# Side-chain replacements in a minibinder for type III pantothenate kinase

Type III pantothenate kinase is a bacterial enzyme that catalyzes the first step of coenzyme A synthesis. The site considered here is an exposed strand flanked by helices, and the binder is a 66-residue miniprotein. All structures are modelled, so read every effect on binding as a prediction rather than a measurement.

Target sequence: MVPPLNSALVQAIERYFDREPLVVGPGVKTGLKIHYRDPKEVGADRIVAAMAAFKKYGGPLIIIDFGTGTTYDVVSKEGDYLGGAIAPGMGISVEALYERAARLQRVELKAPATVIGRTTAESMQAGIIFGFTAQVEGMVDRIRKELGAQARVIATGGFAGLIAAQTPVIELVDQRLMLEGLRLIYDMNV

Starting binder: MVEALLELLDQAEVEFDEDGEIFVIFPNEDEDGNPISNVIFDYKVKDEDEADELFDGFKEFVRRQQ

Each variant is built from and compared with the reference, the best design so far.

## Glu18Asp

Q: The binder's loop residue Glu18 rests against target Arg176. How does predicted binding shift, if at all, with Glu18Asp?

A: It doesn't shift appreciably. Asp18 forms a salt bridge with target Arg176, and the backbone of binder Asp42 gains a hydrogen bond to target Tyr186. Competition from water may limit their value. The starting design remains the reference.

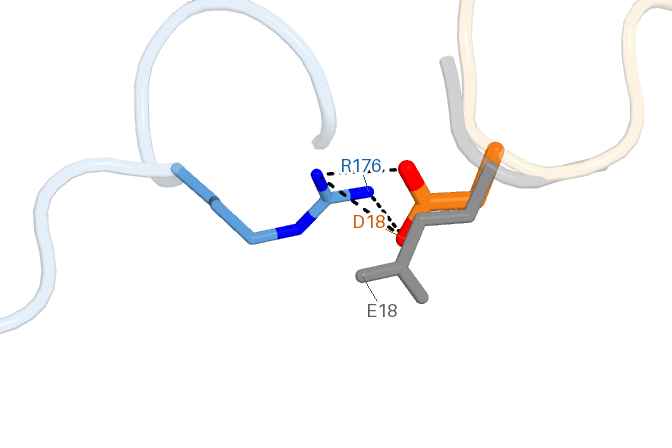
Glu18Asp beside target Arg176, with the old side chain gray, the new one orange and target residues blue. Only one of the repeated predictions is pictured each time, with dashes for its possible hydrogen bonds; the text counts only contacts that most of the models share.

## Ile40Tyr

Q: Ile40, in the binder's third strand, pairs its backbone with target Leu22 and touches target Val24, Leu182 and Tyr186. True or false: Ile40Tyr would boost predicted affinity.

A: False; predicted affinity goes down. Tyr40 keeps the backbone pairing but trades contact with target Val24 for Leu22. The bulky, polar-tipped ring probably fits this nonpolar patch less well, and Ile40 stays.

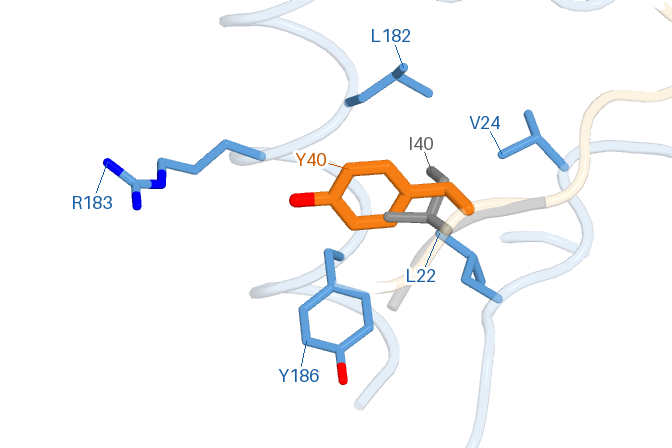
Ile40Tyr among target Leu22, Val24, Leu182 and Tyr186.

## Asp42Asn

Q: Further along that strand, Asp42 makes a salt bridge and a backbone hydrogen bond with target Arg19 and leans on target Tyr186. Judge the Asp42Asn variant: does predicted binding drop?

A: No, it holds steady. The neutral amide loses the salt bridge but keeps the other contacts, suggesting that the charge contributes little. The reference is unchanged.

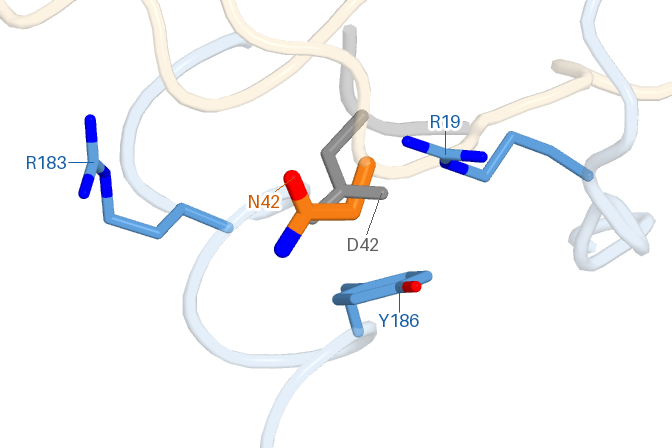
Asp42Asn with target Arg19, Arg183 and Tyr186.

## Phe41Glu

Q: Binder Phe41, also in the third strand, sits among target Ile13, Phe17, Arg19 and Pro21. If I order the Phe41Glu variant, should I expect better or worse binding than the reference?

A: Worse; predicted binding drops. The binder shifts position, and Glu41 instead meets target Tyr186 and forms a salt bridge with target Arg183. Binder Asn38 loses its backbone pairing, and Val39 leaves target Leu9 and Pro21. A charge is probably too costly to bury where the ring sits, so Phe41 stays.

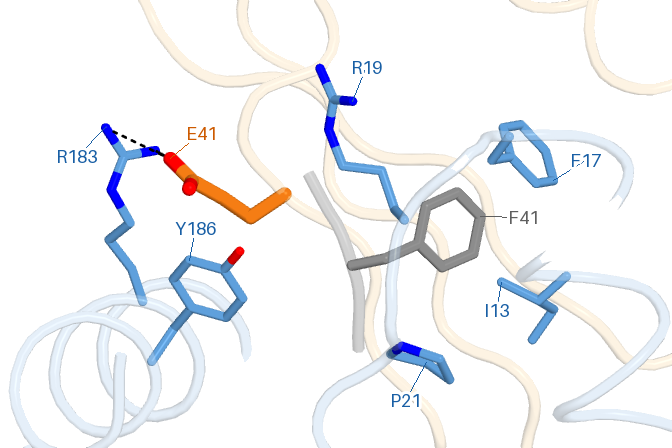
Phe41Glu with target Ile13, Phe17, Pro21, Arg183 and Tyr186.

## Ile36Val and Asp42Asn

Q: The binder's loop residue Ile36 has no consistent partner, while Asp42 engages target Arg19 and Tyr186. How does modelled binding shift with Ile36Val plus Asp42Asn?

A: It stays about where it is. Val36 reaches target Met1, and Asn42 loses the salt bridge while adding hydrogen bonds to target Tyr186. Since Asp42Asn alone is neutral, valine seems to add little. Neither is kept.

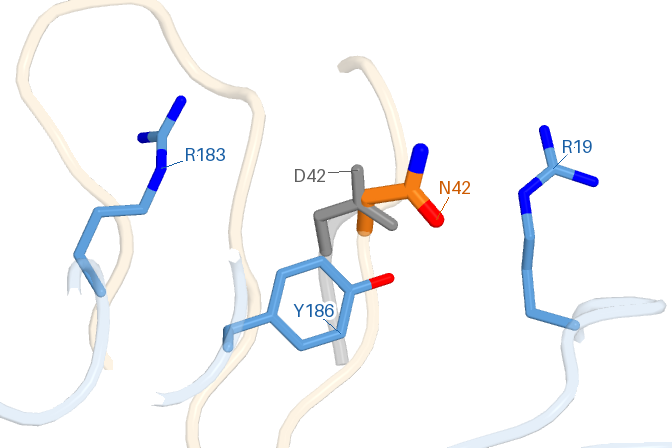
Asp42Asn in this paired variant, near target Arg19, Arg183 and Tyr186.

## Ile36Tyr and Asp42Pro

Q: Again, binder Ile36 lacks a partner and Asp42 meets target Arg19 and Tyr186. True or false: Ile36Tyr with Asp42Pro would raise computed affinity.

A: False; computed affinity stays level. Tyr36 lies against target Val23, Gly25 and Pro26. Pro42, lacking both a charge and a backbone NH, touches only target Tyr186. The effects may cancel or may both be small. The reference stands.

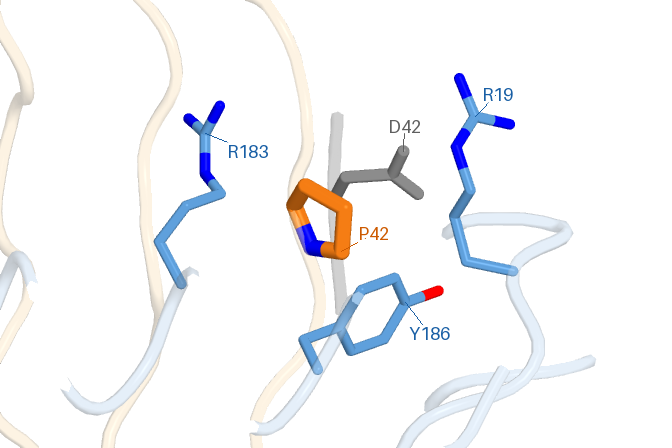
Asp42Pro near target Arg19, Arg183 and Tyr186.

## Ile36Leu and Ser37Asp

Q: Next to the unengaged Ile36, binder Ser37 hydrogen-bonds to the backbone of target Val24. Judge Ile36Leu with Ser37Asp: does predicted binding drop?

A: No, it climbs. Leu36 reaches Leu5 and Asn6 on the target's first helix, while Asp37 gives up the hydrogen bond and settles against target Val23 and Val24. Leucine's shape may help anchor the loop, although this variant cannot separate the two replacements. Both enter the new reference.

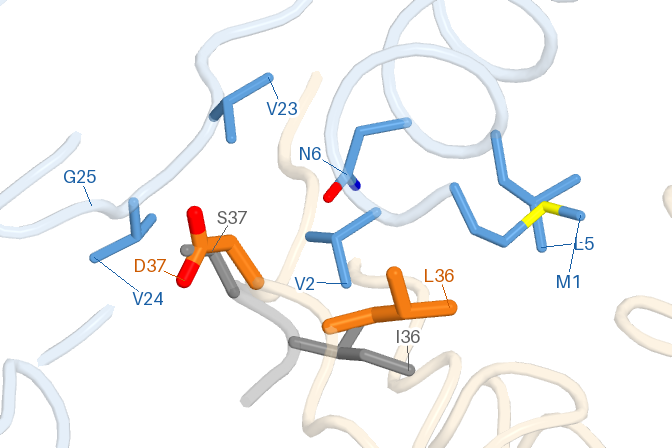
Ile36Leu and Ser37Asp with target Leu5, Asn6, Val23 and Val24.

## Ala4Phe

Q: Ala4, in the binder's first helix, only grazes target Leu5. I'm considering ordering Ala4Phe: is it predicted to bind better or worse than the reference?

A: Neither, it's about the same. The ring also just brushes target Leu5, while contacts elsewhere come and go. The extra bulk apparently finds nothing to fill, and Ala4 stays.

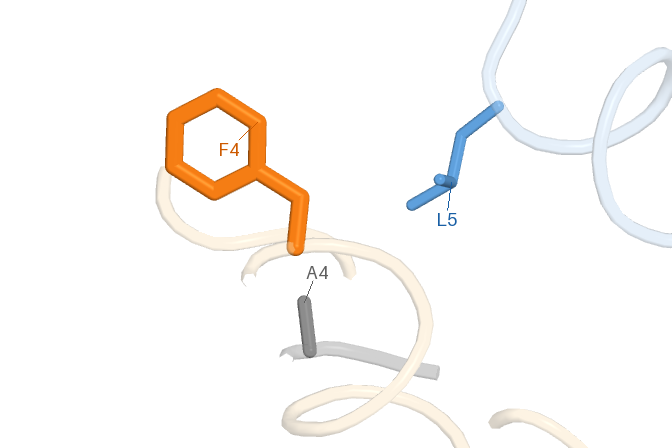
Ala4Phe beside target Leu5.

## Phe41His and Val62Asn

Q: Binder Phe41 contacts target Ile13, Phe17, Arg19 and Pro21, and Val62, in the binder's second helix, skims target Ala12. How does predicted binding shift with Phe41His plus Val62Asn?

A: It shifts sharply downward, and the binder can no longer be placed reliably. Histidine may be too polar for the patch, and asparagine may unsettle the helix, but neither can be singled out. Both are discarded.

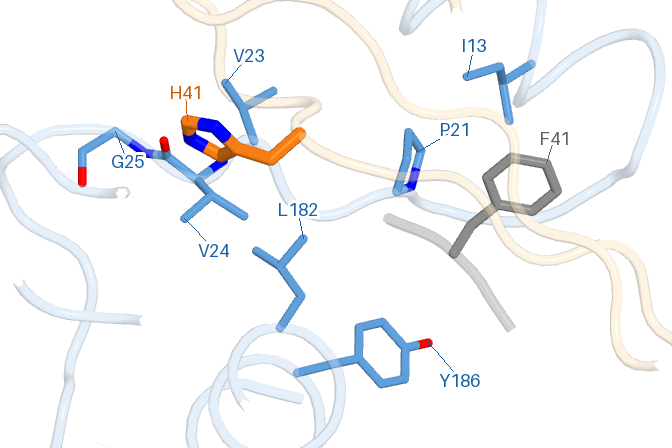
Phe41His, laid onto the reference's pose, with target Ile13, Pro21, Val23 and Tyr186.

## Tyr43Phe

Q: Tyr43, in the binder's third strand, touches target Phe17 and Arg19. True or false: Tyr43Phe would boost expected affinity.

A: False; expected affinity stays level. Phe43 keeps target Phe17 but loses Arg19, while binder Glu15 gains salt bridges to target Arg176 and Arg183. The hydroxyl looks dispensable, but the reference is unchanged.

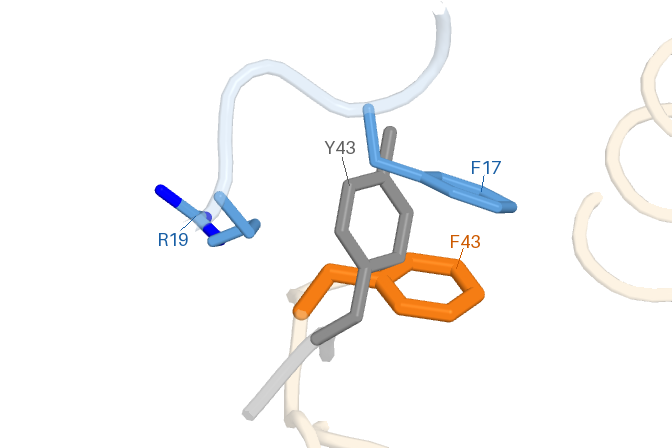
Tyr43Phe with target Phe17 and Arg19.

## Asp32Phe

Q: Asp32 lies in a binder loop without lasting target contact. Judge Asp32Phe: does modelled binding drop?

A: Yes, it drops. Phe32 finds no partner either, and binder Leu36 loses touch with target Leu5. Direct contacts don't explain the result, though the loop may change shape. Asp32 stays.

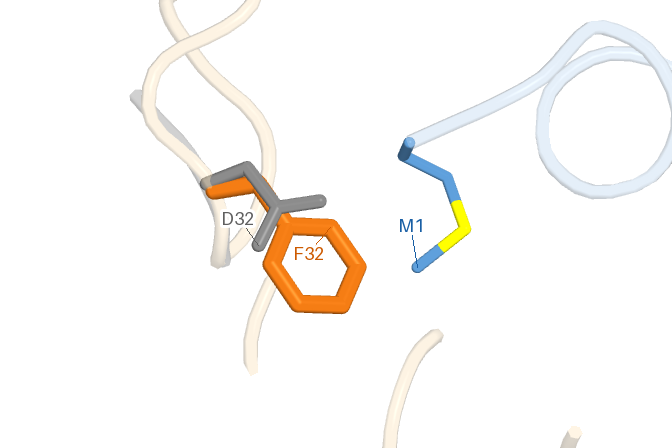
Asp32Phe with target Met1.

## Met1Val and Asp42Tyr

Q: The binder's terminal Met1 lies against target Pro4, Leu5 and Ala8, while Asp42 bonds with target Arg19 and Tyr186. Before I order Met1Val with Asp42Tyr, is it expected to bind better or worse?

A: Worse; expected binding drops. The shorter Val1 scarcely reaches target Leu5 and Ala8. Tyr42 hydrogen-bonds to target Arg183 but loses the bonds to Arg19 and Tyr186. The earlier tolerance at position 42 casts suspicion on losing methionine, but tyrosine's bulk could also matter. Neither is kept.

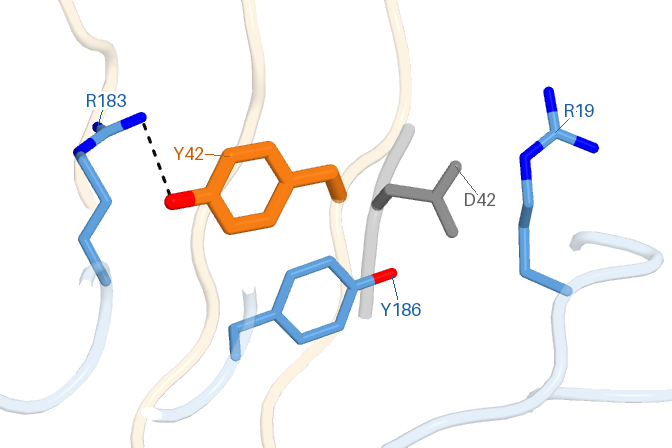
Asp42Tyr with target Arg19, Arg183 and Tyr186.

## Leu5Asp and Phe41Tyr

Q: Leu5, in the binder's first helix, nestles against target Leu5, Ala8 and Leu9, and binder Phe41 against target Ile13, Phe17, Arg19 and Pro21. How does computed binding shift with Leu5Asp plus Phe41Tyr?

A: It shifts far downward, leaving no trustworthy bound arrangement. A charge facing nonpolar side chains is a plausible cause, though tyrosine's added hydroxyl may contribute. The reference stands.

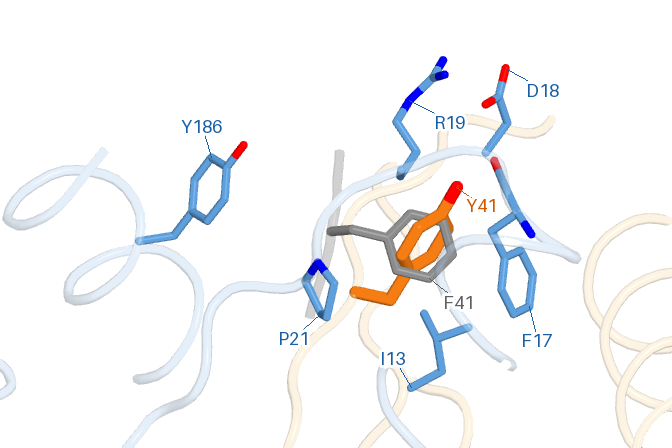
Phe41Tyr among target Ile13, Phe17, Arg19 and Pro21.

## Asp37Leu

Q: The binder's loop residue Asp37 rests on target Val23 and Val24. True or false: Asp37Leu would raise predicted affinity.

A: False; predicted affinity goes down. Leu37 keeps both contacts and adds a backbone hydrogen bond with target Val24. However, binder Leu36 leaves target Leu5, and binder Asp42 loses a hydrogen bond to target Tyr186. As with Asp32Phe, the cost may lie in displacing Leu36. Asp37 stays.

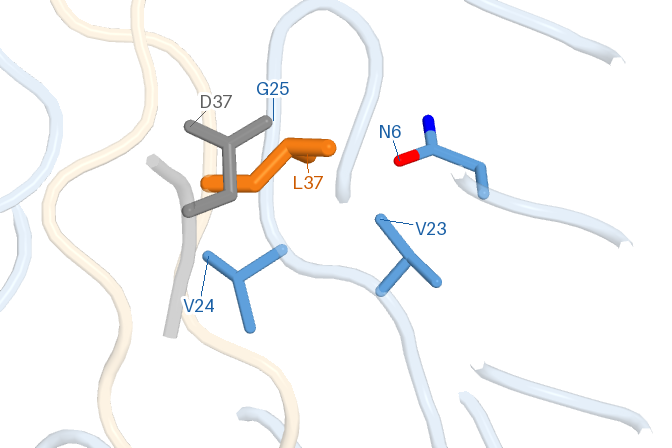
Asp37Leu with target Asn6, Val23, Val24 and Gly25.

## Asp37Pro

Q: Starting again from binder Asp37 against target Val23 and Val24, judge Asp37Pro: does predicted binding drop?

A: No, it holds steady. Pro37 touches only target Val23, but nothing is lost elsewhere. This suggests that the loop's shape matters more here than a negative charge. The reference keeps Asp37.

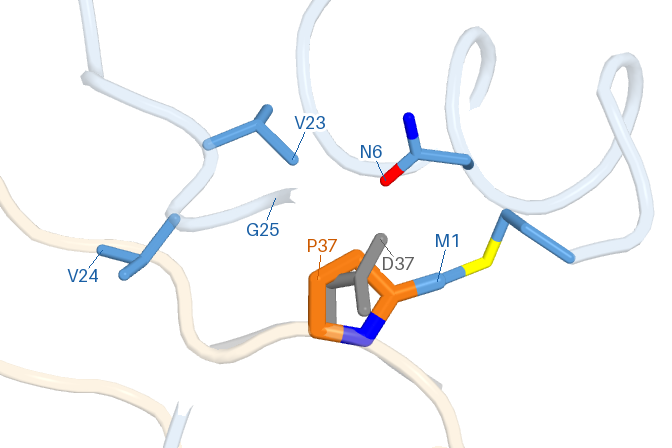
Asp37Pro with target Asn6, Val23, Val24 and Gly25.

## Ile25Val

Q: Ile25, in the binder's second strand, makes no consistent target contact. I'm deciding whether to order Ile25Val: is it predicted to bind better or worse than the reference?

A: Better; predicted binding improves. Val25 meets target Leu179 and Leu182, and binder Phe23 also reaches Leu182. Binder Glu15 gains a salt bridge to target Arg176, and binder Glu29 a hydrogen bond to target Thr68. Valine suits a strand as isoleucine does, and its smaller size may let this one settle against the target helix. The variant becomes the reference.

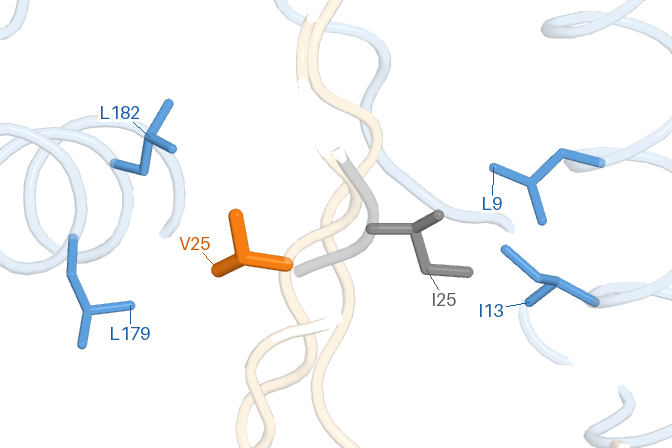
Ile25Val with target Leu9, Ile13, Leu179 and Leu182.

## The design with Ile25Val, Ile36Leu and Ser37Asp

The best design overall carries these three replacements. It is predicted to bind far better than the start, with a confidently modelled interface.

Final binder: MVEALLELLDQAEVEFDEDGEIFVVFPNEDEDGNPLDNVIFDYKVKDEDEADELFDGFKEFVRRQQ

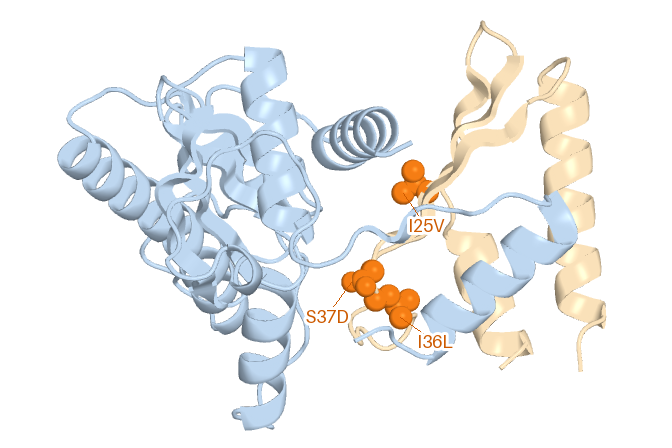
The whole final complex, with the target pale blue, the binder pale orange and the replaced side chains as orange spheres.

## What this target wants from a binder

The predictions favor a strand that pairs with the target's own, through backbone bonds from binder Asn38 and Ile40 to target Val24 and Leu22. Its central side chains do best when nonpolar: isoleucine at 40 facing target Leu182 and Tyr186, and phenylalanine at 41 facing target Ile13, Phe17 and Pro21.

Around that strand, the models cover the target's first helix with binder Met1, Leu5, Leu8, Phe58 and Phe61, although none is tested alone. They favor a compact valine at binder position 25 against target Leu179 and Leu182. They also favor a loop that holds Leu36 against target Leu5, with aspartate or proline at 37.

Peripheral charge pairs appear less decisive, since gaining a salt bridge at binder position 18 or losing one at 42 leaves predicted binding level. The predictions argue against tyrosine at 40, glutamate at 41, phenylalanine at 32 and leucine at 37. They also disfavor Met1Val combined with Asp42Tyr. The largest predicted losses come from making Phe41 more polar together with a second nonpolar binder residue, Leu5 or Val62.